The target is a dehydrogenase from an unclassified Pseudomonas, possibly a single domain of it.

Target sequence: MNMPTQLQAYAAAQALVDALDRRDTDTLQQGFCISDAVLEEVYQALDDSFDPGSRLSLAPVALAFAERGGQRRFIDLYQQNDQAVALDCVLFADGQPSETAVYLALHQVDGQWLAHYKYIGH

Starting antibody Fv, with heavy chain (HC) and light chain (LC) each numbered sequentially: VH: EVQLVESGGGLVQPGGSLRLSCAASGFTSDDGIIHWVRQAPGKGLEWVAYILGVVGLKDYADSVKGRFTISADTSKNTAYLQMNSLRAEDTAVYYCARLEYDEDTRKYTGLEYWGQGTLVTVSS VL: DIQMTQSPSSLSASVGDRVTITCRASQDIDDVLAWYQQKPGKAPKLLIYSADTLESGVPSRFSGSGSGTDFTLTISSLQPEDFATYYCQQGLSYPYTFGQGTKVEIK

Backbone model:
Amino acid sequence: MNMPTQLQAYAAAQALVDALDRRDTDTLQQGFCISDAVLEEVYQALDDSFDPGSRLSLAPVALAFAERGGQRRFIDLYQQNDQAVALDCVLFADGQPSETAVYLALHQVDGQWLAHYKYIGH
Amino acid sequence: EVQLVESGGGLVQPGGSLRLSCAASGFTSDDGIIHWVRQAPGKGLEWVAYILGVVGLKDYADSVKGRFTISADTSKNTAYLQMNSLRAEDTAVYYCARLEYDEDTRKYTGLEYWGQGTLVTVSS
Amino acid sequence: DIQMTQSPSSLSASVGDRVTITCRASQDIDDVLAWYQQKPGKAPKLLIYSADTLESGVPSRFSGSGSGTDFTLTISSLQPEDFATYYCQQGLSYPYTFGQGTKVEIK
Repeated sequence: MNMPTQLQAYAAAQALVDALDRRDTDTLQQGFCISDAVLEEVYQALDDSFDPGSRLSLAPVALAFAERGGQRRFIDLYQQNDQAVALDCVLFADGQPSETAVYLALHQVDGQWLAHYKYIGH
Repeated sequence: EVQLVESGGGLVQPGGSLRLSCAASGFTSDDGIIHWVRQAPGKGLEWVAYILGVVGLKDYADSVKGRFTISADTSKNTAYLQMNSLRAEDTAVYYCARLEYDEDTRKYTGLEYWGQGTLVTVSS
Repeated sequence: DIQMTQSPSSLSASVGDRVTITCRASQDIDDVLAWYQQKPGKAPKLLIYSADTLESGVPSRFSGSGSGTDFTLTISSLQPEDFATYYCQQGLSYPYTFGQGTKVEIK
């Protein structure tokens, strides 16, 4: 079973979170295969969680996977089953960790790891 | 044994361009994160940009976005900072520094390794 | 951006003195704080990361403490080689930001 490295997982997640931050509908739909209906749910979840104009990001890569003394890791990479790799990413708003996370699956296409959106929540 | 060496500084007129290089040697991994940090004469330290070359991640300080471009050639263990549209306030010693992962603590450290710096002077 | 404010901006001390430098973050940065030493004409040198973790090869007279917004660097017994400028730096979020520096001079 091939697993991504932490850095490969981070890079894949960064691409999706950048698109969320910009509300880049074309990238989210075409690049990440998010349907119209799911995208409405995504934008509603962002609106419920964050003030208008907030800038969204991942944790800095240097902190993303670090142990936090019993606190939730900012990014958690794990094997969910034989064929599925999961990535749970706390969203930062305006440089601060929030209570909202994006939950992703990772899969490999032509040697490159790509994120697939699952949901946004706590 | 490990070393970072900056080069490419010099005197340039406002609006001009320079390309800085940060050559790394002696490092056994490619997952170190290269940062550029500058220091204006007699002033403190200001973060400029980072790159993680193995996966192409990068970001910039707002003061340089759109004018500076960071890149890496991992086959040469070298990072570059292309500086365009230079301004007098860009005058500084430019350091490259490497953020390392510490296997014992399972955390990235601080900026553990630094080059000697290269001076960029932007003046009429 | 997270602003880092050091205090004092400068101080004069004698060899053997206990020296304390403080650093305040404008927002909670957990323990994501590093301390650097810089001598004239030289690059900064990492002393402490994660607020209280001593970098390999750094003398044990250096120590760090704090979390959240208030941090302290302590030199328990100042040595001649410790006269330098000290900077704190937060790494919780980009842009990384440094304090303005604290110059430690011979009295």

All structures and binding effects here are model predictions, so experiments might show something different.

## HC position 52

The HC Leu52→Tyr variant looks like a large step backward in predicted binding. Leu52, in CDR-H2, rests against Leu7 on a target helix, whereas the tyrosine variant has no reliably modelled binding mode. The longer, rigid phenol may not fit a space suited to leucine. The starting design remains the current lead.

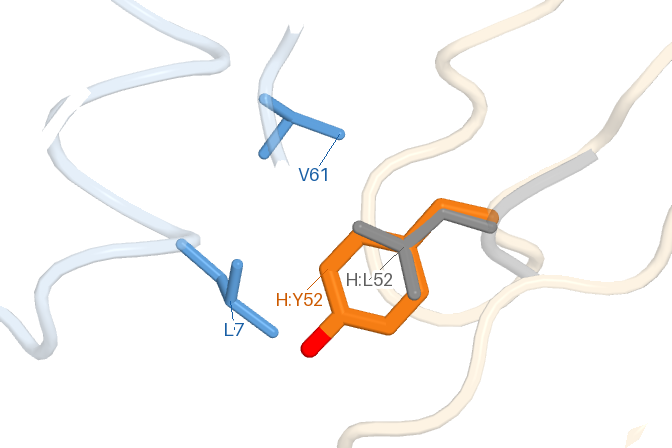
HC Leu52→Tyr is overlaid on the earlier pose, with the old side chain gray, the new one orange, and target Leu7 and Val61 blue. Here and below, any dashes link polar atoms that lie close in one sampled model; some don't hold up in repeat predictions, and the text doesn't count them.

## HC 107 with LC 94 and 96

HC Lys107→Gln, LC Tyr94→Trp and LC Tyr96→Phe together give a steep predicted regression. In the current lead, Tyr94 lies against target Pro60, Tyr96 grazes target Pro60 and Ala62, and Lys107 just reaches target Ala66 and Glu67. The variant cannot be placed with confidence. Reshaping the aromatic pair beside the proline is a plausible cause, but no substitution is tested separately.

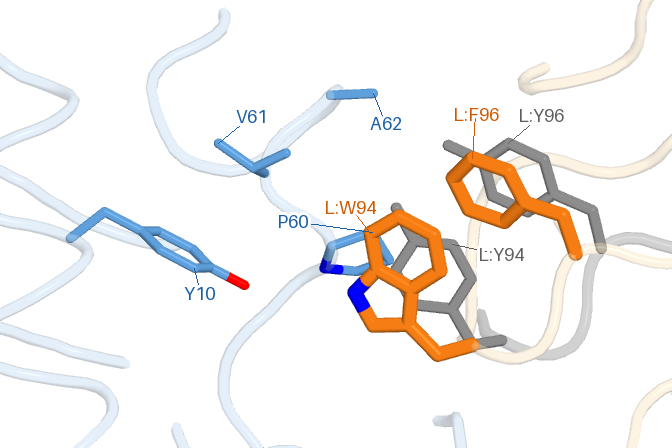
LC Tyr94→Trp and Tyr96→Phe appear with target Tyr10, Pro60, Val61 and Ala62.

## LC position 30

With LC Asp30→Trp installed, the antibody is expected to bind about equally well. The CDR-L1 aspartate forms a salt bridge with target Arg68, while the indole lies against target Arg68, Phe74 and Pro97. Broader packing seems to repay the lost charge pair, and the current lead is unchanged.

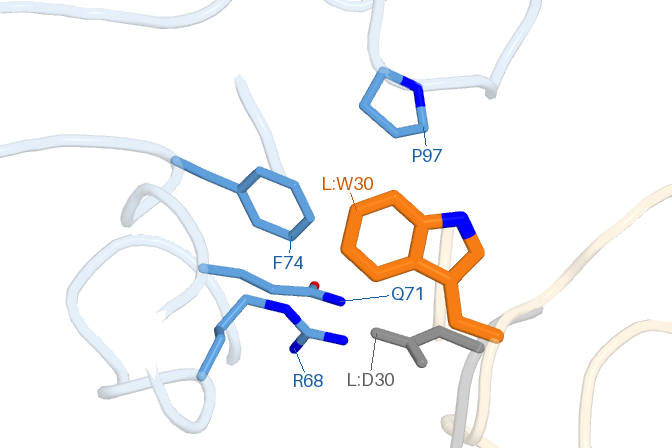
LC Asp30→Trp is shown with target Arg68, Gln71, Phe74 and Pro97.

## HC position 31

The predicted affinity of the HC Asp31→Thr variant rises above that of the current lead. Asp31, in CDR-H1, only brushes target Leu7, and threonine makes no persistent contact, so direct contacts do not explain the gain. Removing a charge near a nonpolar surface may help. Thr31 is carried forward.

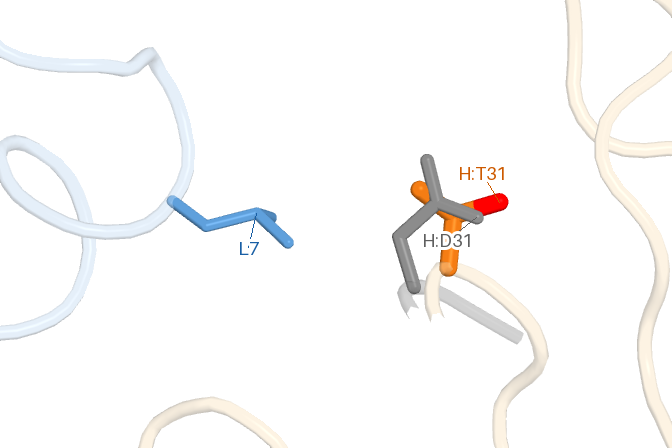
HC Asp31→Thr is shown near target Leu7.

## LC positions 91 and 92

The variant with LC Gly91→Pro and Leu92→Asp looks like a major setback in the model. Within CDR-L3, Gly91 skims target Pro60 and Leu63, and Leu92 nestles against target Phe74 and Phe92. No dependable complex emerges after the change. A carboxylate is a poor partner for two phenyl rings, and proline restricts the backbone, so either could be responsible.

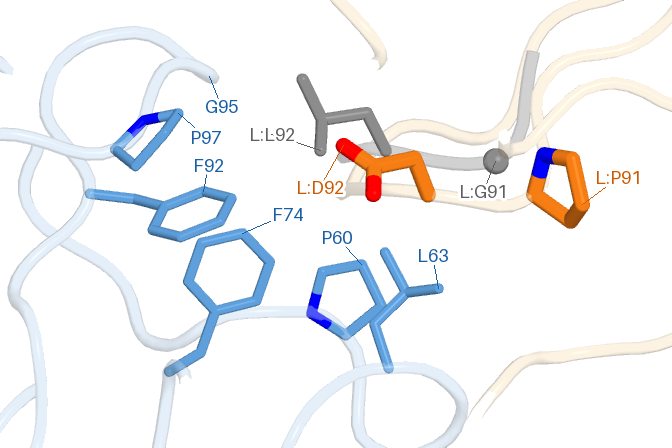
LC Gly91→Pro and Leu92→Asp are overlaid on the earlier pose near target Pro60, Leu63, Phe74 and Phe92.

## LC position 93

For LC Ser93→Ile, the prediction is a severe regression from the current lead. Serine sits against target Gly95 and hydrogen-bonds to its backbone. With isoleucine, the antibody's placement becomes uncertain. The larger, branched side chain has no hydroxyl to make that bond and probably crowds the target loop.

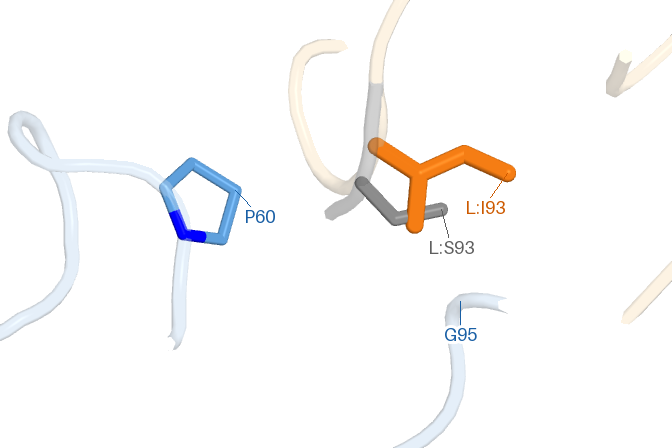
LC Ser93→Ile appears with target Pro60 and Gly95.

## HC 55 with LC 92 and 93

With HC Val55→Pro, LC Leu92→Lys and LC Ser93→Asp installed, the antibody is predicted to be a far inferior binder. The original residues engage target Leu7, the Phe74 and Phe92 pair, and Gly95, respectively. The variant finds no convincing orientation. Two new charges against uncharged target surface may be costly, although the proline could also disturb CDR-H2.

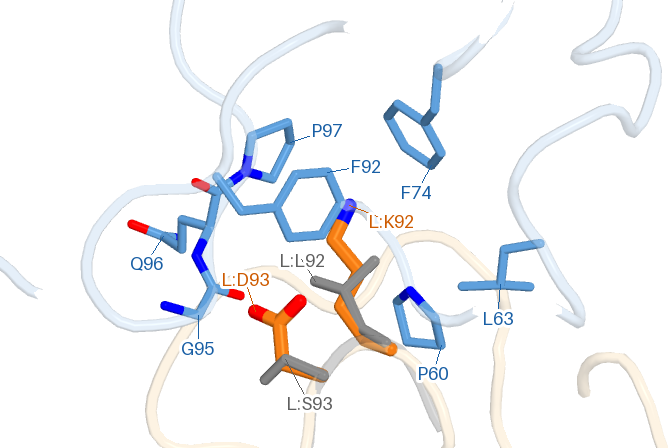
LC Leu92→Lys and Ser93→Asp are overlaid on the earlier pose near target Phe74, Phe92 and Gly95.

## HC 99 with LC 30

Combining HC Leu99→Gln with LC Asp30→Trp lifts the computed affinity above the current lead's. Trp30 again trades the salt bridge for packing against target Arg68, Phe74 and Pro97, while HC residue 99 remains at the margin of target Ala62. Elsewhere, HC Thr31, Ile33 and Leu57 gain contacts with target Leu7, Ala62 and Val61, respectively.

Because Trp30 alone is neutral in the starting design, Gln99 may help seat the heavy chain, though it is never tested by itself. Both substitutions are carried forward.

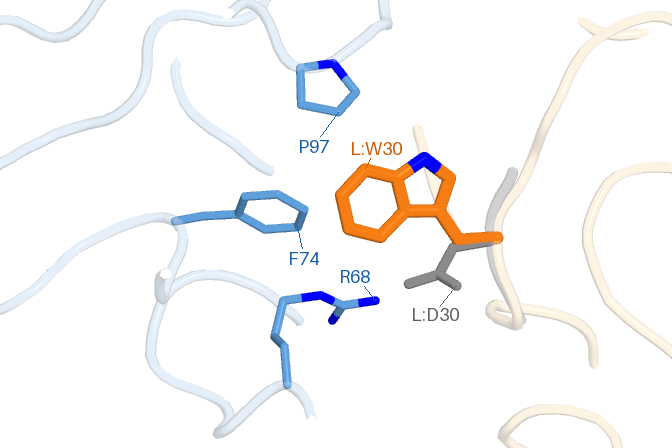
LC Asp30→Trp is shown with target Arg68, Phe74 and Pro97.

## HC 57 with LC 92

The HC Leu57→Met and LC Leu92→His variant looks much weaker in the prediction. Leu57 lies against target Tyr10, Ala11 and Val61, and Leu92 against target Phe92. Replacing both leaves the binding mode unresolved. Flexible methionine and polar histidine may each fit these largely nonpolar sites less well.

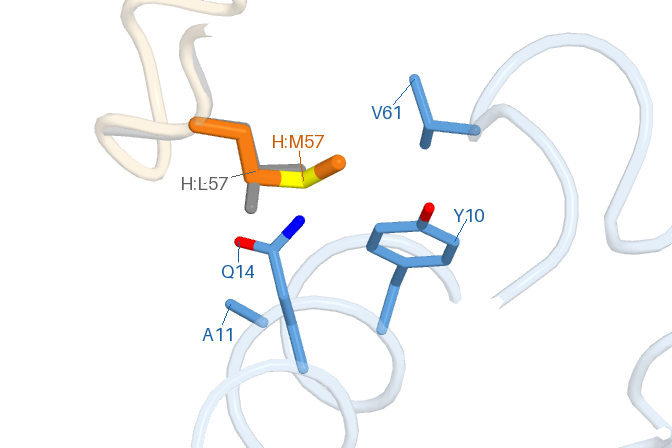
HC Leu57→Met is overlaid on the earlier pose near target Tyr10, Ala11, Gln14 and Val61.

## LC position 92

LC Leu92→Val registers as a predicted regression. Valine touches target Leu63 instead of target Phe92, while LC Trp30 picks up that phenylalanine and loses target Arg68. This single substitution suggests that leucine's extra reach matters, and that hydrophobicity alone is insufficient.

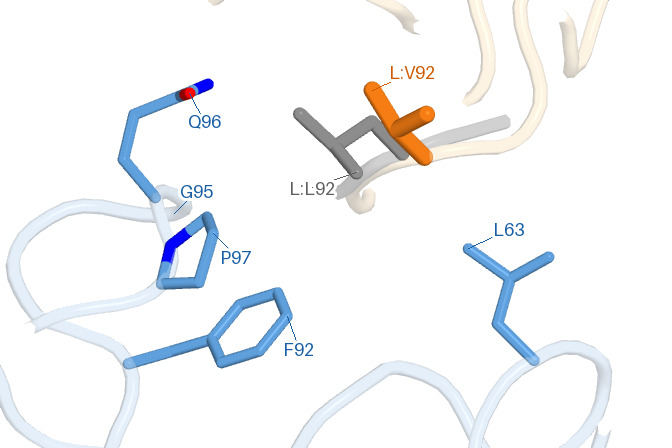
LC Leu92→Val appears with target Leu63, Phe92 and Gly95 through Pro97.

## HC 50 with LC 92

With HC Tyr50→Val and LC Leu92→Phe in place, binding is expected to be far poorer. Tyr50 lightly touches target Gln14 and Val61, whereas valine holds no lasting contact. LC residue 92 moves from target Phe92 to target Pro60, and the antibody docks differently. Losing one ring, adding the other, or both may drive the shift.

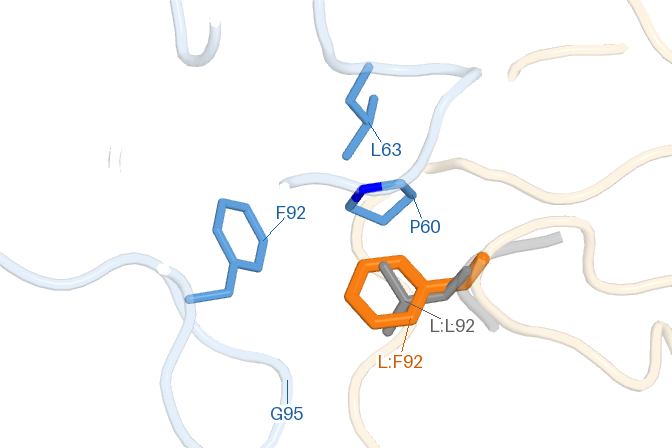
LC Leu92→Phe is shown near target Pro60, Leu63 and Phe92, with the old binder overlaid on the new pose.

## HC 31 with LC 32

The modelled affinity of the HC Thr31→Trp and LC Val32→Trp variant sinks far below the current lead's. Thr31 meets target Leu7 and Val32 meets target Leu63, but the double tryptophan variant yields no trustworthy complex. At least one site probably lacks room for an indole.

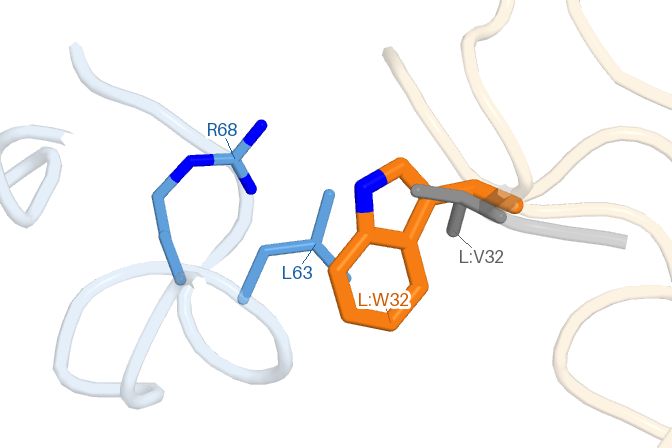
LC Val32→Trp appears with target Leu63 and Arg68.

## HC positions 53, 105 and 106

The variant with HC Gly53→Pro, Thr105→Ser and Arg106→Glu looks like an improvement in predicted binding. Positions 53 and 105 make no sustained target contact before or after. Arg106 grazes target Ala66 and Glu67, and its replacement puts a negative charge near that glutamate, which would ordinarily be unfavorable.

These local contacts do not explain the result. Elsewhere, however, HC Tyr101 gains a hydrogen bond to target Gln6, and HC Ile33 and Gln99 settle against target Val61 and Ala62, respectively. The benefit may therefore come through loop shape. All three substitutions enter the current lead.

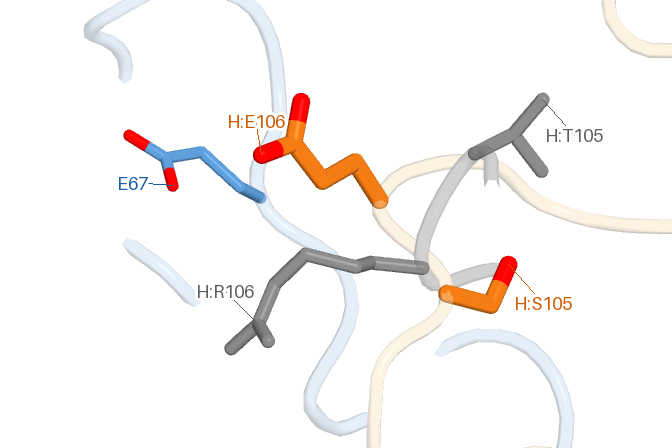
HC Arg106→Glu and Thr105→Ser are shown with target Glu67.

## LC positions 31, 92 and 94

For LC Asp31→Glu, Leu92→Phe and Tyr94→Gly, the computed result is a large regression. Glu31 just reaches target Leu63 and Arg68, where aspartate has no stable contact. LC residue 92 keeps target Phe92 but exchanges target Phe74 for Pro60 and Leu63, and Gly94 gives up the tyrosine's hold on target Pro60. HC Ile33 and Leu52 also lose contacts as CDR-H3 gains others, suggesting an unfavorable shift across the interface.

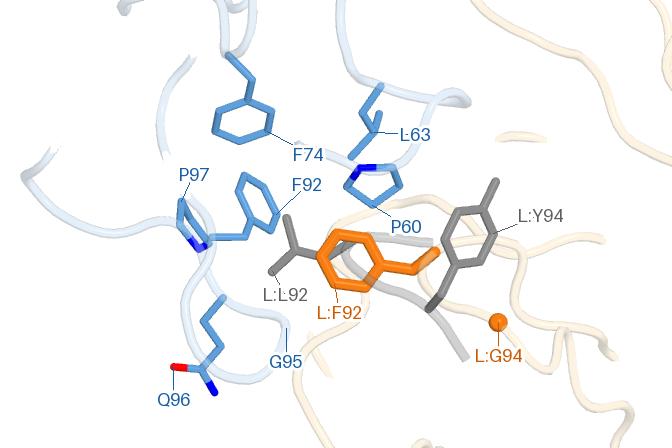
LC Leu92→Phe and Tyr94→Gly appear with target Pro60, Leu63, Phe74 and Phe92.

## HC position 53

With HC Pro53→Ala installed, the antibody is predicted to be a roughly equivalent binder. Neither residue consistently touches the target, and the proline ring appears dispensable. The current lead keeps Pro53.

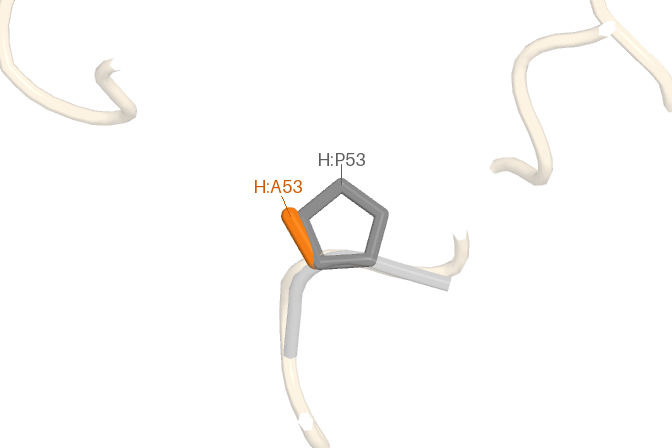
HC Pro53→Ala is shown with no target residue close enough to draw.

## What the target favors

The best design carries HC Asp31→Thr, Gly53→Pro, Leu99→Gln, Thr105→Ser and Arg106→Glu, together with LC Asp30→Trp. It is predicted to bind far better than the starting design, through a confidently modelled interface.

Final sequence: VH: EVQLVESGGGLVQPGGSLRLSCAASGFTSDTGIIHWVRQAPGKGLEWVAYILPVVGLKDYADSVKGRFTISADTSKNTAYLQMNSLRAEDTAVYYCARQEYDEDSEKYTGLEYWGQGTLVTVSS VL: DIQMTQSPSSLSASVGDRVTITCRASQDIWDVLAWYQQKPGKAPKLLIYSADTLESGVPSRFSGSGSGTDFTLTISSLQPEDFATYYCQQGLSYPYTFGQGTKVEIK

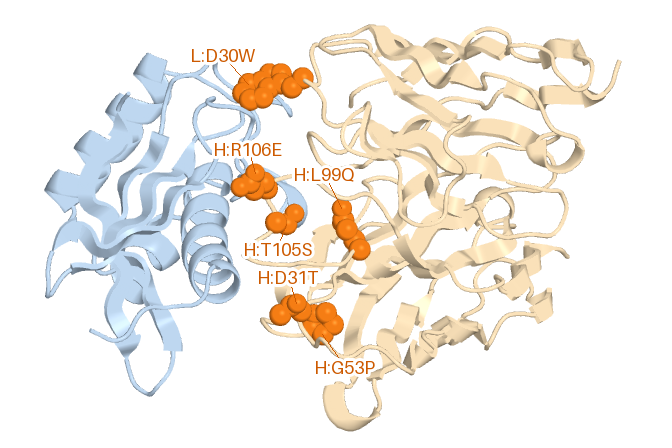
The final complex shows the target in pale blue and the binder in pale orange, with side chains that differ from the start as orange spheres.

The predictions favor closely fitted, mostly nonpolar contacts. HC Leu52, Val55 and Leu57 supply aliphatic side chains to the target helix bearing Leu7, Tyr10 and Ala11, with a small, uncharged residue preferred at HC 31. HC Ile33 and Tyr108 and LC Val32 and Tyr94 cover target Pro60 through Leu63, and HC Tyr101 adds a hydrogen bond to target Gln6.

Against target Phe74 and Phe92, leucine fares best of the residues tried at LC 92. LC 93 favors a small hydroxyl side chain that can bond to the backbone of target Gly95, while LC 30 accepts either a salt bridge or broad aromatic packing at target Arg68.

Single substitutions argue against tyrosine at HC 52, valine at LC 92 and isoleucine at LC 93. Combined variants argue, less conclusively, against charged or aromatic residues at LC 92, replacement of LC Tyr94, and added bulk at HC 31 and LC 32. The predicted gains come from preserving the central contacts and varying the residues around them.